Engineer: The target is an LLM class flavin-dependent oxidoreductase from Actinomycetes: MTPGTVLDAVRAYREAFRPSEVLSEPYVLVSADVVVAADDETARRLASPYGRWVLSIRSGHGAIPFPSPDEAAAHRWTDQERELVADRVSTQFAGVPEAVAEKLGALRRATDADELLITTITHRHADRVRSYELLARAWEKQDW

The starting nanobody, numbered sequentially along its chain, is: EVQLVESGGGLVQAGGSLRLSCVASGIIVKLSLMAWYRQPPGNERDWVATIWGSLIKYADSVKGRFTVSRDNAKNTLYLQMNSLEPEDTATYYCWDLKSDIWGQGTLVTVSS

Structure prediction before any mutation:
């Protein structure tokens, strides 16, 4: 379940929001799962286990630890499994910092979001930290 | 691998209507954040509308006149344009956020 889910979260928040004397409009939070690396090939590799990890969550056996790229590549996919995770995989962004920041800017504009919540998951913690660091530097250079 | 093909443009008199189509392959329109843009002659590309699931947003200049919709069975995005004005003359493009792929565009000319 979920995010297709970035859409679903935005919709649910807007529908539950009720204006008050303090806020006259809903606060729109949009989340995006990203992986940033110094080059596109590295980013794609670091992001590659995402579908396998989502599959573990949706298969009812509880989430596995986020696999390494090699571990994830060993999984033999059925068409049914691909369909089960397609919404999350199709909405993940991976790439070099400038490209991901540009897509997040486009996402913000297209959704009129008040806040973007950026999430990253990778097999190694150091890669996750580096992804946030690279993105933060590119984000600061953007004219929002 | 991702391909977007617009059609439905043409010459129409002011006040008229046109429906543009964007047939997609390599992506699933239902799951995608997609948008319509337009490029008036001699000008830069301007945003027109976005659709993403149930989220639909329009530029102020087209609100109330243009409607975005999709047909999931045909994997096709539509732009219904009503009450057209000469200022709507442009090449219209569909775009997919994730792939950053644009169609080749379809020309709409609105005569007075």
């Amino acid at each position: 379940m979920t995010p297709g889910t970035v859409l679903d979260a935005v919709r649910a928040y807007r529908e539950a929001f009720r204006p008050s004397e303090v806020l006259s409009e809903p606060y729109v939070l949009v989340s995006a799962d990203v992986v940033v690396a110094a080059d596109d090939e590295t980013a794609r590799r670091l992001a590659s286990p995402y579908g396998r990890w989502v599959l573990s969550i949706r298969s009812g056996h509880g989430a596995i630890p986020f696999p390494s790229p090699d571990e994830a590549a060993a999984h033999r996919w059925t068409d049914q499994e691909r369909e089960l995770v397609a919404d999350r995989v199709s909405t993940q962004f991976a790439g070099v910092p400038e490209a991901v920041a540009e897509k997040l800017g486009a996402l913000r504009r297209a959704t009129d979001a008040d806040e973007l919540l950026i999430t990253t998951i990778t097999h190694r913690h150091a890669d996750r930290v580096r992804s946030y660091e690279l993105l933060a530097r590119a984000w600061e250079k953007q004219d929002w | 691998e991702v391909q977007l093909v617009e059609s439905g443009g043409g010459l129409v008199q002011a006040g008229g209507s046109l429906r543009l189509s964007c047939v997609a392959s390599g992506i699933i329109v239902k799951l995608s954040l997609m948008a319509w843009y337009r490029q008036p002659p001699g000008n830069e590309r301007d945003w027109v509308a976005t659709i993403w699931g149930s989220l639909i947003k329009y530029a102020d200049s087209v609100k109330g006149r243009f409607t975005v919709s999709r047909d999931n069975a045909k994997n096709t995005l539509y732009l219904q344009m009503n009450s057209l004005e000469p200022e709507d003359t442009a090449t219209y493009y569909c775009w997919d956020l994730k792939s950053d792929i644009w169609g080749q565009g379809t020309l709409v000319t609105v005569s007075s």

Analyst: Every structure and outcome here is a computational prediction, not a measurement.

Engineer: The first step combines p.Leu55Ile, p.Leu97Ile and p.Ser99Thr. Leu55 in CDR2 rests on target Thr111. In CDR3, Leu97 packs against target Phe93, Ala106 and Leu107, its backbone hydrogen-bonding to target Lys103, which Ser99 grazes. Is binding better, or not?

Analyst: Not. It's predicted to be worse, and the model cannot place the binder reliably. All three new side chains branch close to the backbone, which may crowd the loops, but none can be singled out.

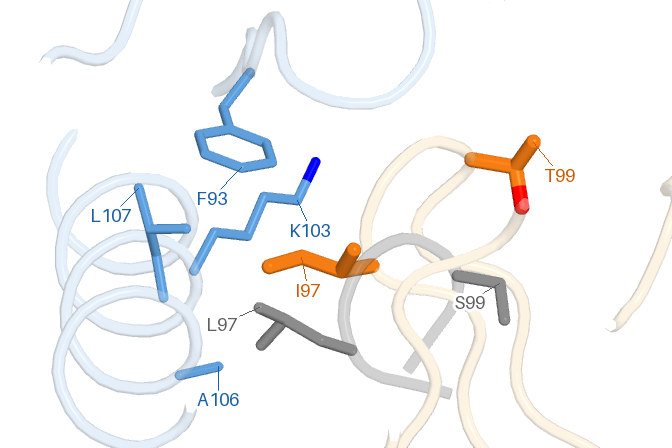
The substitutions p.Leu97Ile and p.Ser99Thr near target Phe93, Lys103, Ala106 and Leu107, with old side chains gray, new ones orange and target residues blue. Here and below, any dashes link polar atoms that lie close in one sampled model; only those that persist from model to model count as bonds in the text.

Engineer: Choose a label for p.Leu33Tyr, p.Leu55Ile and p.Leu97His together: beneficial, detrimental or neutral. Leu33 in CDR1 only brushes target Leu107, Ala110 and Thr111.

Analyst: Strongly detrimental in the prediction, with no dependable docking. Two larger, more polar rings may fit poorly against this mostly nonpolar patch.

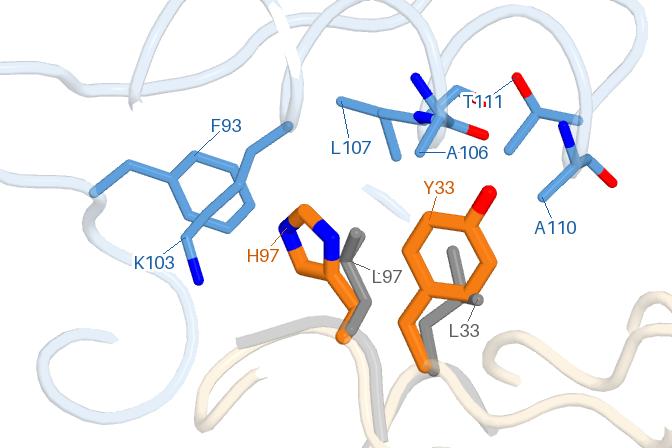
The substitutions p.Leu97His and p.Leu33Tyr, overlaid on the baseline pose, near target Phe93, Leu107 and Ala110.

Engineer: In CDR2, Gly53 grazes target Leu7 and Ser54 lies against target Arg11. In CDR3, Lys98 packs on target Ser90 and hydrogen-bonds to the backbone of target Val89, Ser90 and Gln92, while its own backbone bonds to target Lys103. Will p.Gly53Trp, p.Ser54Leu and p.Lys98Tyr let the binder engage more strongly?

Analyst: No, much less strongly, the model predicts, and the placement becomes uncertain. Losing lysine's hydrogen bonds is a plausible cause, though the added bulk in CDR2 could also matter.

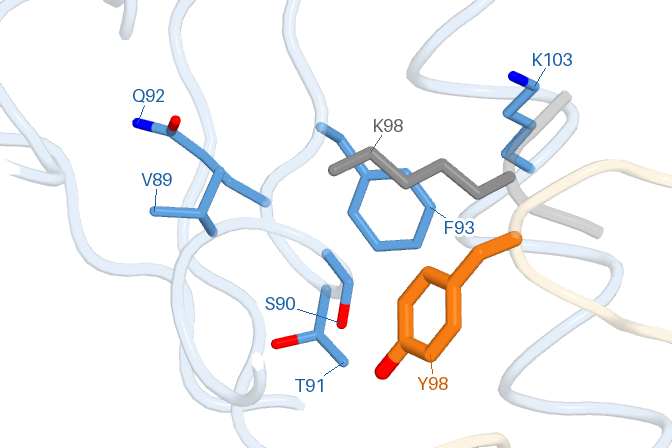
The substitution p.Lys98Tyr near target Val89, Ser90, Gln92 and Lys103.

Engineer: If p.Lys98Ser were made alone, changing the residue that bonds to that stretch of target backbone, would binding suffer?

Analyst: Yes, predicted binding would suffer badly, with no trustworthy pose. Lysine's long, positively charged side chain suits the exposed backbone carbonyls at the end of a helix. Serine can hydrogen-bond too, but probably cannot reach them.

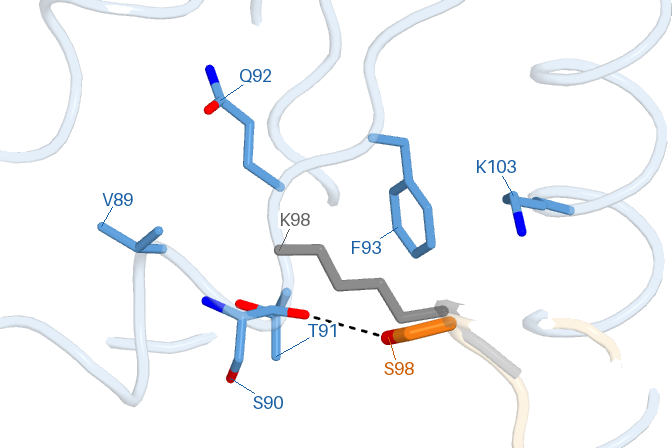
The substitution p.Lys98Ser near target Val89, Ser90 and Gln92.

Engineer: Trp52 in CDR2 packs against target Leu7, Val30, Leu107 and Thr111. Is binding better after p.Trp52Tyr, or not?

Analyst: Not. It's computed to be worse, and the binder's position is unresolved. Tyrosine's single ring probably covers less of this hydrophobic surface than tryptophan's double ring.

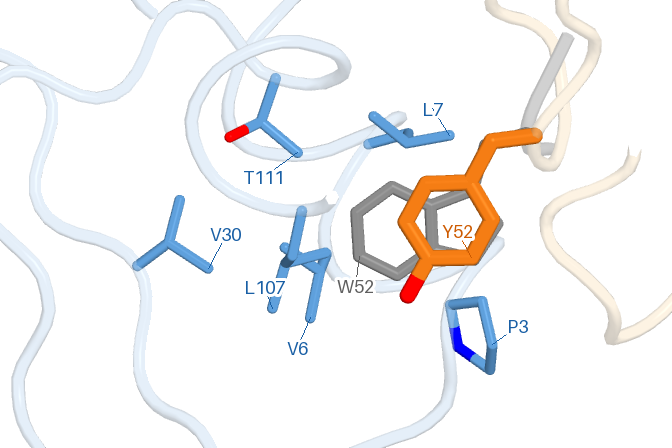
The substitution p.Trp52Tyr near target Leu7, Val30, Leu107 and Thr111.

Engineer: Which label fits p.Leu33Phe, p.Leu55Ala and p.Leu97Lys? These leucines sit by target Ala110, Thr111 and Leu107, respectively.

Analyst: Detrimental, by a wide predicted margin, and no convincing complex emerges. Putting a charge into the nonpolar site of Leu97 could be costly, but the other substitutions may share the blame.

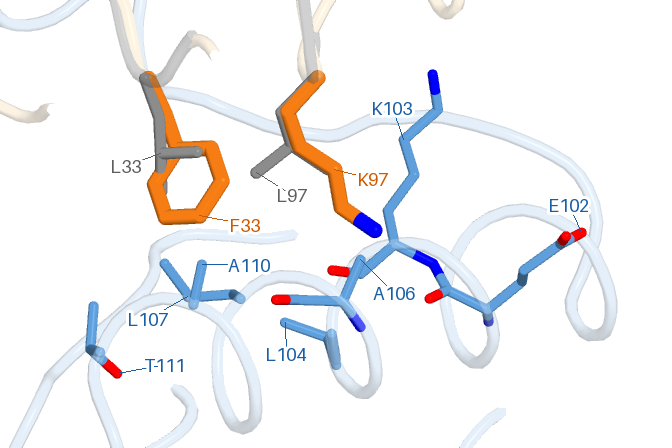
The substitutions p.Leu97Lys and p.Leu33Phe, overlaid on the baseline pose, near target Lys103, Leu107 and Ala110.

Engineer: Lys57 in CDR2 forms a salt bridge with target Asp112. Will p.Lys57Val, along with p.Gly53Pro beside target Leu7 and p.Leu97Arg beside target Phe93, strengthen engagement?

Analyst: No, it's expected to be far weaker, with the docking in doubt. Valine cannot form the salt bridge, proline restricts the loop, and arginine brings positive charge near target Lys103. Any of these might contribute.

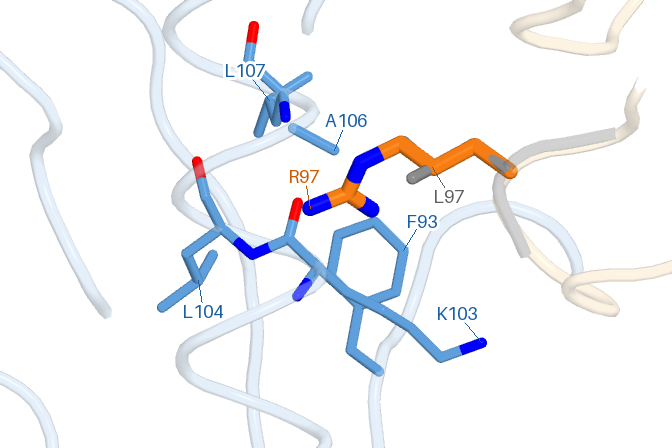
The substitution p.Leu97Arg, overlaid on the baseline pose, near target Phe93, Lys103 and Leu107.

Engineer: Leu31 in CDR1 leans on target Ala86 and Asp87. Would binding suffer with p.Leu31Asn?

Analyst: No, it would hold about steady in the model. Asn31 keeps both contacts, and its backbone gains a hydrogen bond to target Ser90. This partly polar spot seems to tolerate an amide, but without a clear gain the starting design remains the baseline.

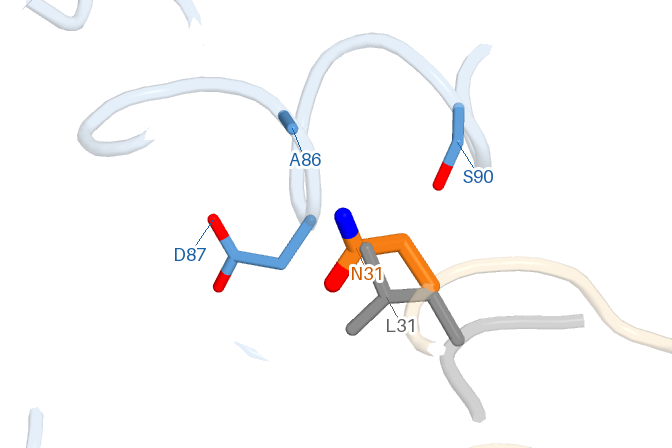
The substitution p.Leu31Asn near target Ala86, Asp87 and Ser90.

Engineer: The next step takes that same Leu31, Ser54 against target Arg11, and Lys98 at the target's backbone. Is binding better after p.Leu31Ile, p.Ser54Asn and p.Lys98Leu?

Analyst: It's predicted to be far worse, with no reliable arrangement. Leucine's side chain cannot donate hydrogen bonds, so the result fits a need for Lys98, although this combination doesn't isolate it.

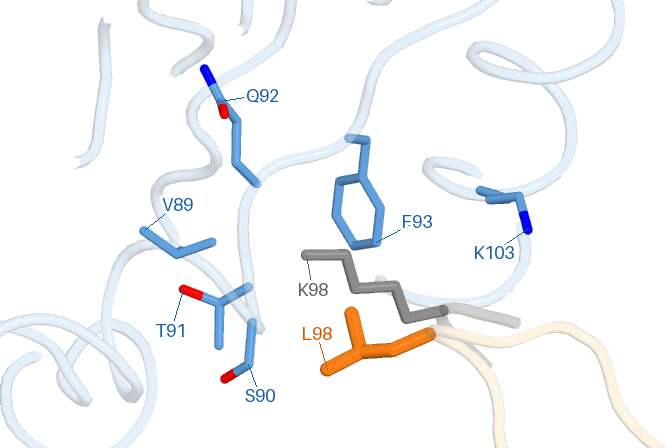
The substitution p.Lys98Leu, overlaid on the baseline pose, near target Val89, Ser90 and Gln92.

Engineer: Choose a label for p.Leu97Tyr alone, where the leucine packs against target Phe93, Ala106 and Leu107.

Analyst: Strongly beneficial, by prediction. Tyr97 packs against target Lys103, Ala106 and Leu107, keeps the bond from its own backbone to Lys103, and adds one to that residue's backbone. Its ring plausibly supplies broad packing while its hydroxyl finds a polar partner.

The pose also shifts, so the gain may be spread out. Binder Lys30 forms a salt bridge with target Glu83, Leu31 reaches that glutamate too, and Trp95 meets target Ala110. This becomes the baseline.

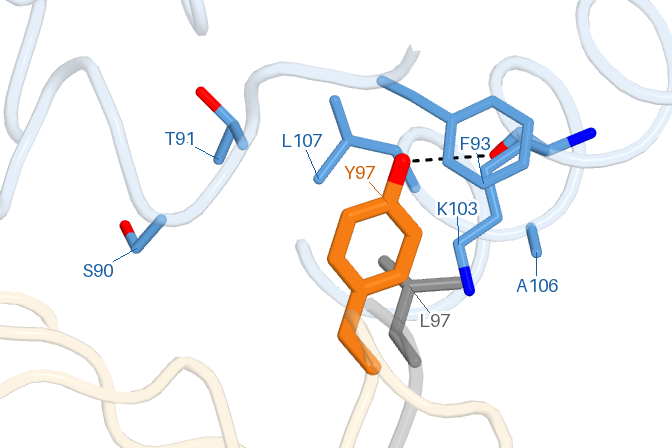
The substitution p.Leu97Tyr near target Phe93, Lys103, Ala106 and Leu107.

Engineer: Trp52 now packs on target Val30 and Thr91 and hydrogen-bonds to target Ser90. Lys57 only skims target Val28, Thr111 and Asp112, and Tyr97 holds target Lys103. Will p.Trp52Met, p.Lys57Asn and p.Tyr97Trp tighten engagement?

Analyst: No, modelled binding is much weaker, and the pose can't be trusted. Tryptophan lacks tyrosine's hydroxyl and methionine lacks an aromatic face, so two important contacts may be disturbed at once.

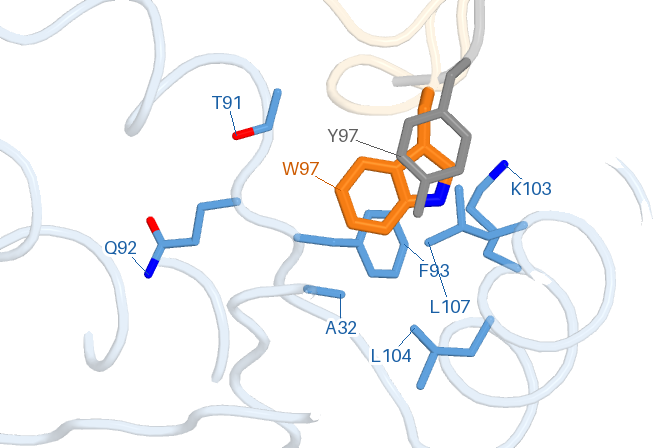
The substitution p.Tyr97Trp near target Thr91, Phe93, Lys103 and Leu107.

Engineer: Leu31 currently touches target Glu83 and Ala86. If p.Leu31Met were made, would binding suffer?

Analyst: Yes, the prediction says it would. Met31 touches the same residues. Elsewhere, the binder's framework Trp47 gains packing and a hydrogen bond at target Ala110, while Tyr97 loses target Ala106. These mixed changes don't clearly explain the decline.

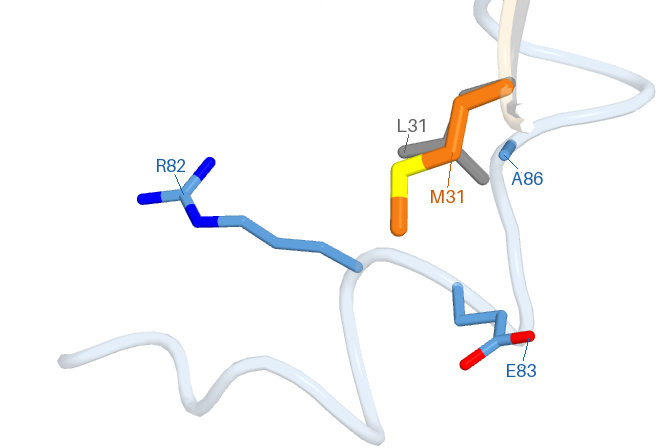
The substitution p.Leu31Met near target Arg82, Glu83 and Ala86.

Engineer: In this baseline, Lys98 bonds to the backbone of target Val89, packs on target Ser90 and keeps its backbone bond to target Lys103. Is binding better after p.Lys98Ile, or not?

Analyst: Not. It's far worse in the model, which finds no settled placement. Both a small polar residue and a hydrophobic one now fall short as single substitutions, suggesting that lysine's reach and charged tip matter in either pose.

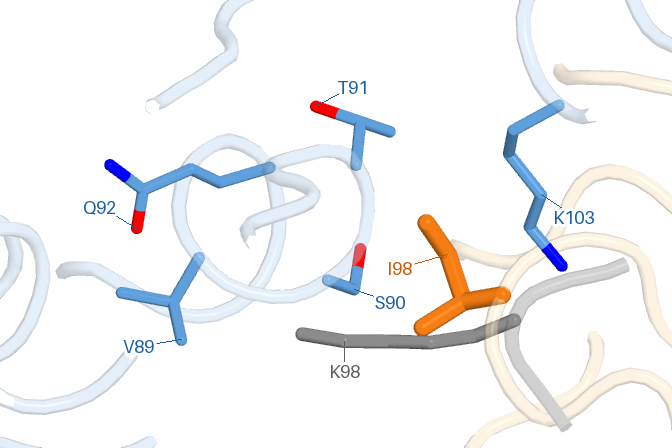
The substitution p.Lys98Ile near target Val89, Ser90 and Lys103.

Engineer: How would you label p.Trp52Tyr on this baseline, with the tryptophan against target Val30, Thr91 and Ser90?

Analyst: Detrimental, as predicted here. Tyr52 packs on target Asp87 and Thr91 and hydrogen-bonds to the backbone of Asp87, but the Val30 contact and Ser90 bond are gone. The new bond apparently doesn't repay the loss of the larger ring.

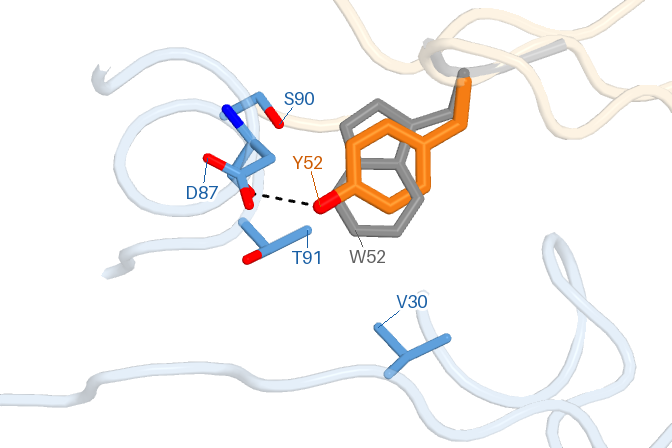
The substitution p.Trp52Tyr near target Val30, Asp87, Ser90 and Thr91.

Engineer: Gly53 has no steady partner now, Leu55 rests on target Thr111, and Lys57 skims target Val28, Thr111 and Asp112. Will p.Gly53Ile, p.Leu55Asn and p.Lys57Arg let the binder engage more strongly?

Analyst: Yes, much more strongly, according to the prediction. Ile53 packs on target Ala86 and Asp87, Arg57 packs on target Val28, and Asn55 makes no lasting contact. Binder Trp47 gains packing on target Ala110 and Asp112 and a hydrogen bond to Ala110's backbone. Meanwhile, Trp52 loses target Thr91 and Tyr97 loses target Ala106.

Isoleucine may fill space that glycine leaves empty, and arginine offers a broader packing surface than lysine, but the credit belongs to the set. All three carry forward into the new baseline.

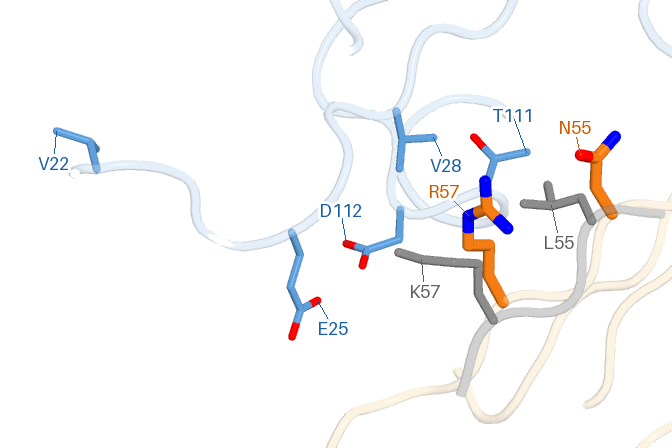
The substitutions p.Lys57Arg and p.Leu55Asn near target Val28, Thr111 and Asp112.

Engineer: Lys30 in CDR1 forms its salt bridge with target Glu83, Leu31 packs on target Arg82, Glu83 and Ala86, and Ile56 in CDR2 has no steady partner. Would binding suffer with p.Lys30Ser, p.Leu31Met and p.Ile56Lys?

Analyst: No, predicted binding would stay about level. Met31 keeps the leucine's contacts, while neither Ser30 nor Lys56 holds on to the target. The salt bridge seems dispensable, unless the other substitutions offset its loss. The baseline stays.

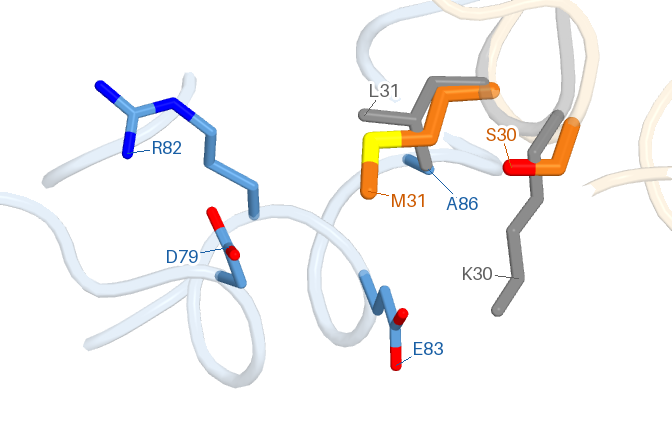
The substitutions p.Leu31Met and p.Lys30Ser near target Arg82, Glu83 and Ala86.

Engineer: Which design is best overall?

Analyst: The one carrying p.Gly53Ile, p.Leu55Asn, p.Lys57Arg and p.Leu97Tyr. It is predicted to bind far better than the start, with a confidently modelled interface.

Its sequence is: EVQLVESGGGLVQAGGSLRLSCVASGIIVKLSLMAWYRQPPGNERDWVATIWISNIRYADSVKGRFTVSRDNAKNTLYLQMNSLEPEDTATYYCWDYKSDIWGQGTLVTVSS

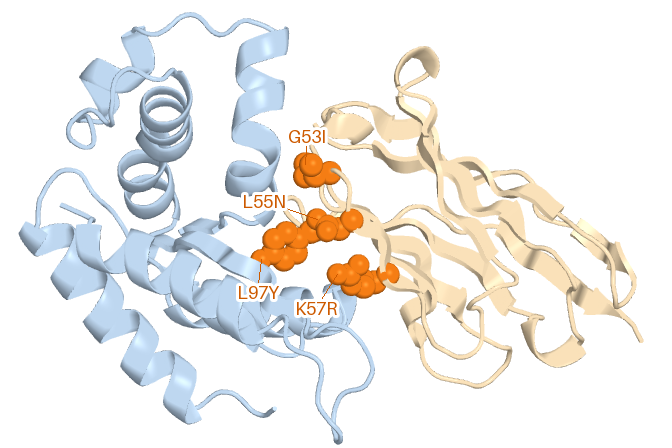
The whole final complex, with the target pale blue, the binder pale orange and side chains that differ from the start as orange spheres.

Engineer: What does this target want from a binder?

Analyst: The predictions favor three main anchors. Tyr97 supplies a ring against target Thr91, Lys103 and Leu107, with hydrogen bonds to Lys103. Lys98 supplies a long, charged donor for the backbone of target Val89. Trp52 supplies a broad aromatic face over target Val30 and Thr111.

Around them, binder Trp47, Thr50 and Trp95 gather on target Ala110. In CDR2, the predictions favor hydrophobic Ile53 against target Ala86 and Asp87, polar Asn55, and long Arg57 against target Val28, though only as a group. CDR1 looks more forgiving, with leucine a sound choice at position 31 and the Lys30 salt bridge possibly optional.

They argue against replacing Lys98 with short or hydrophobic residues, or shrinking Trp52. Isoleucine, histidine, lysine, arginine and tryptophan at binder position 97 also warrant caution, although each appears only alongside other substitutions. Finally, an added hydrogen bond alone is no assurance of better predicted binding.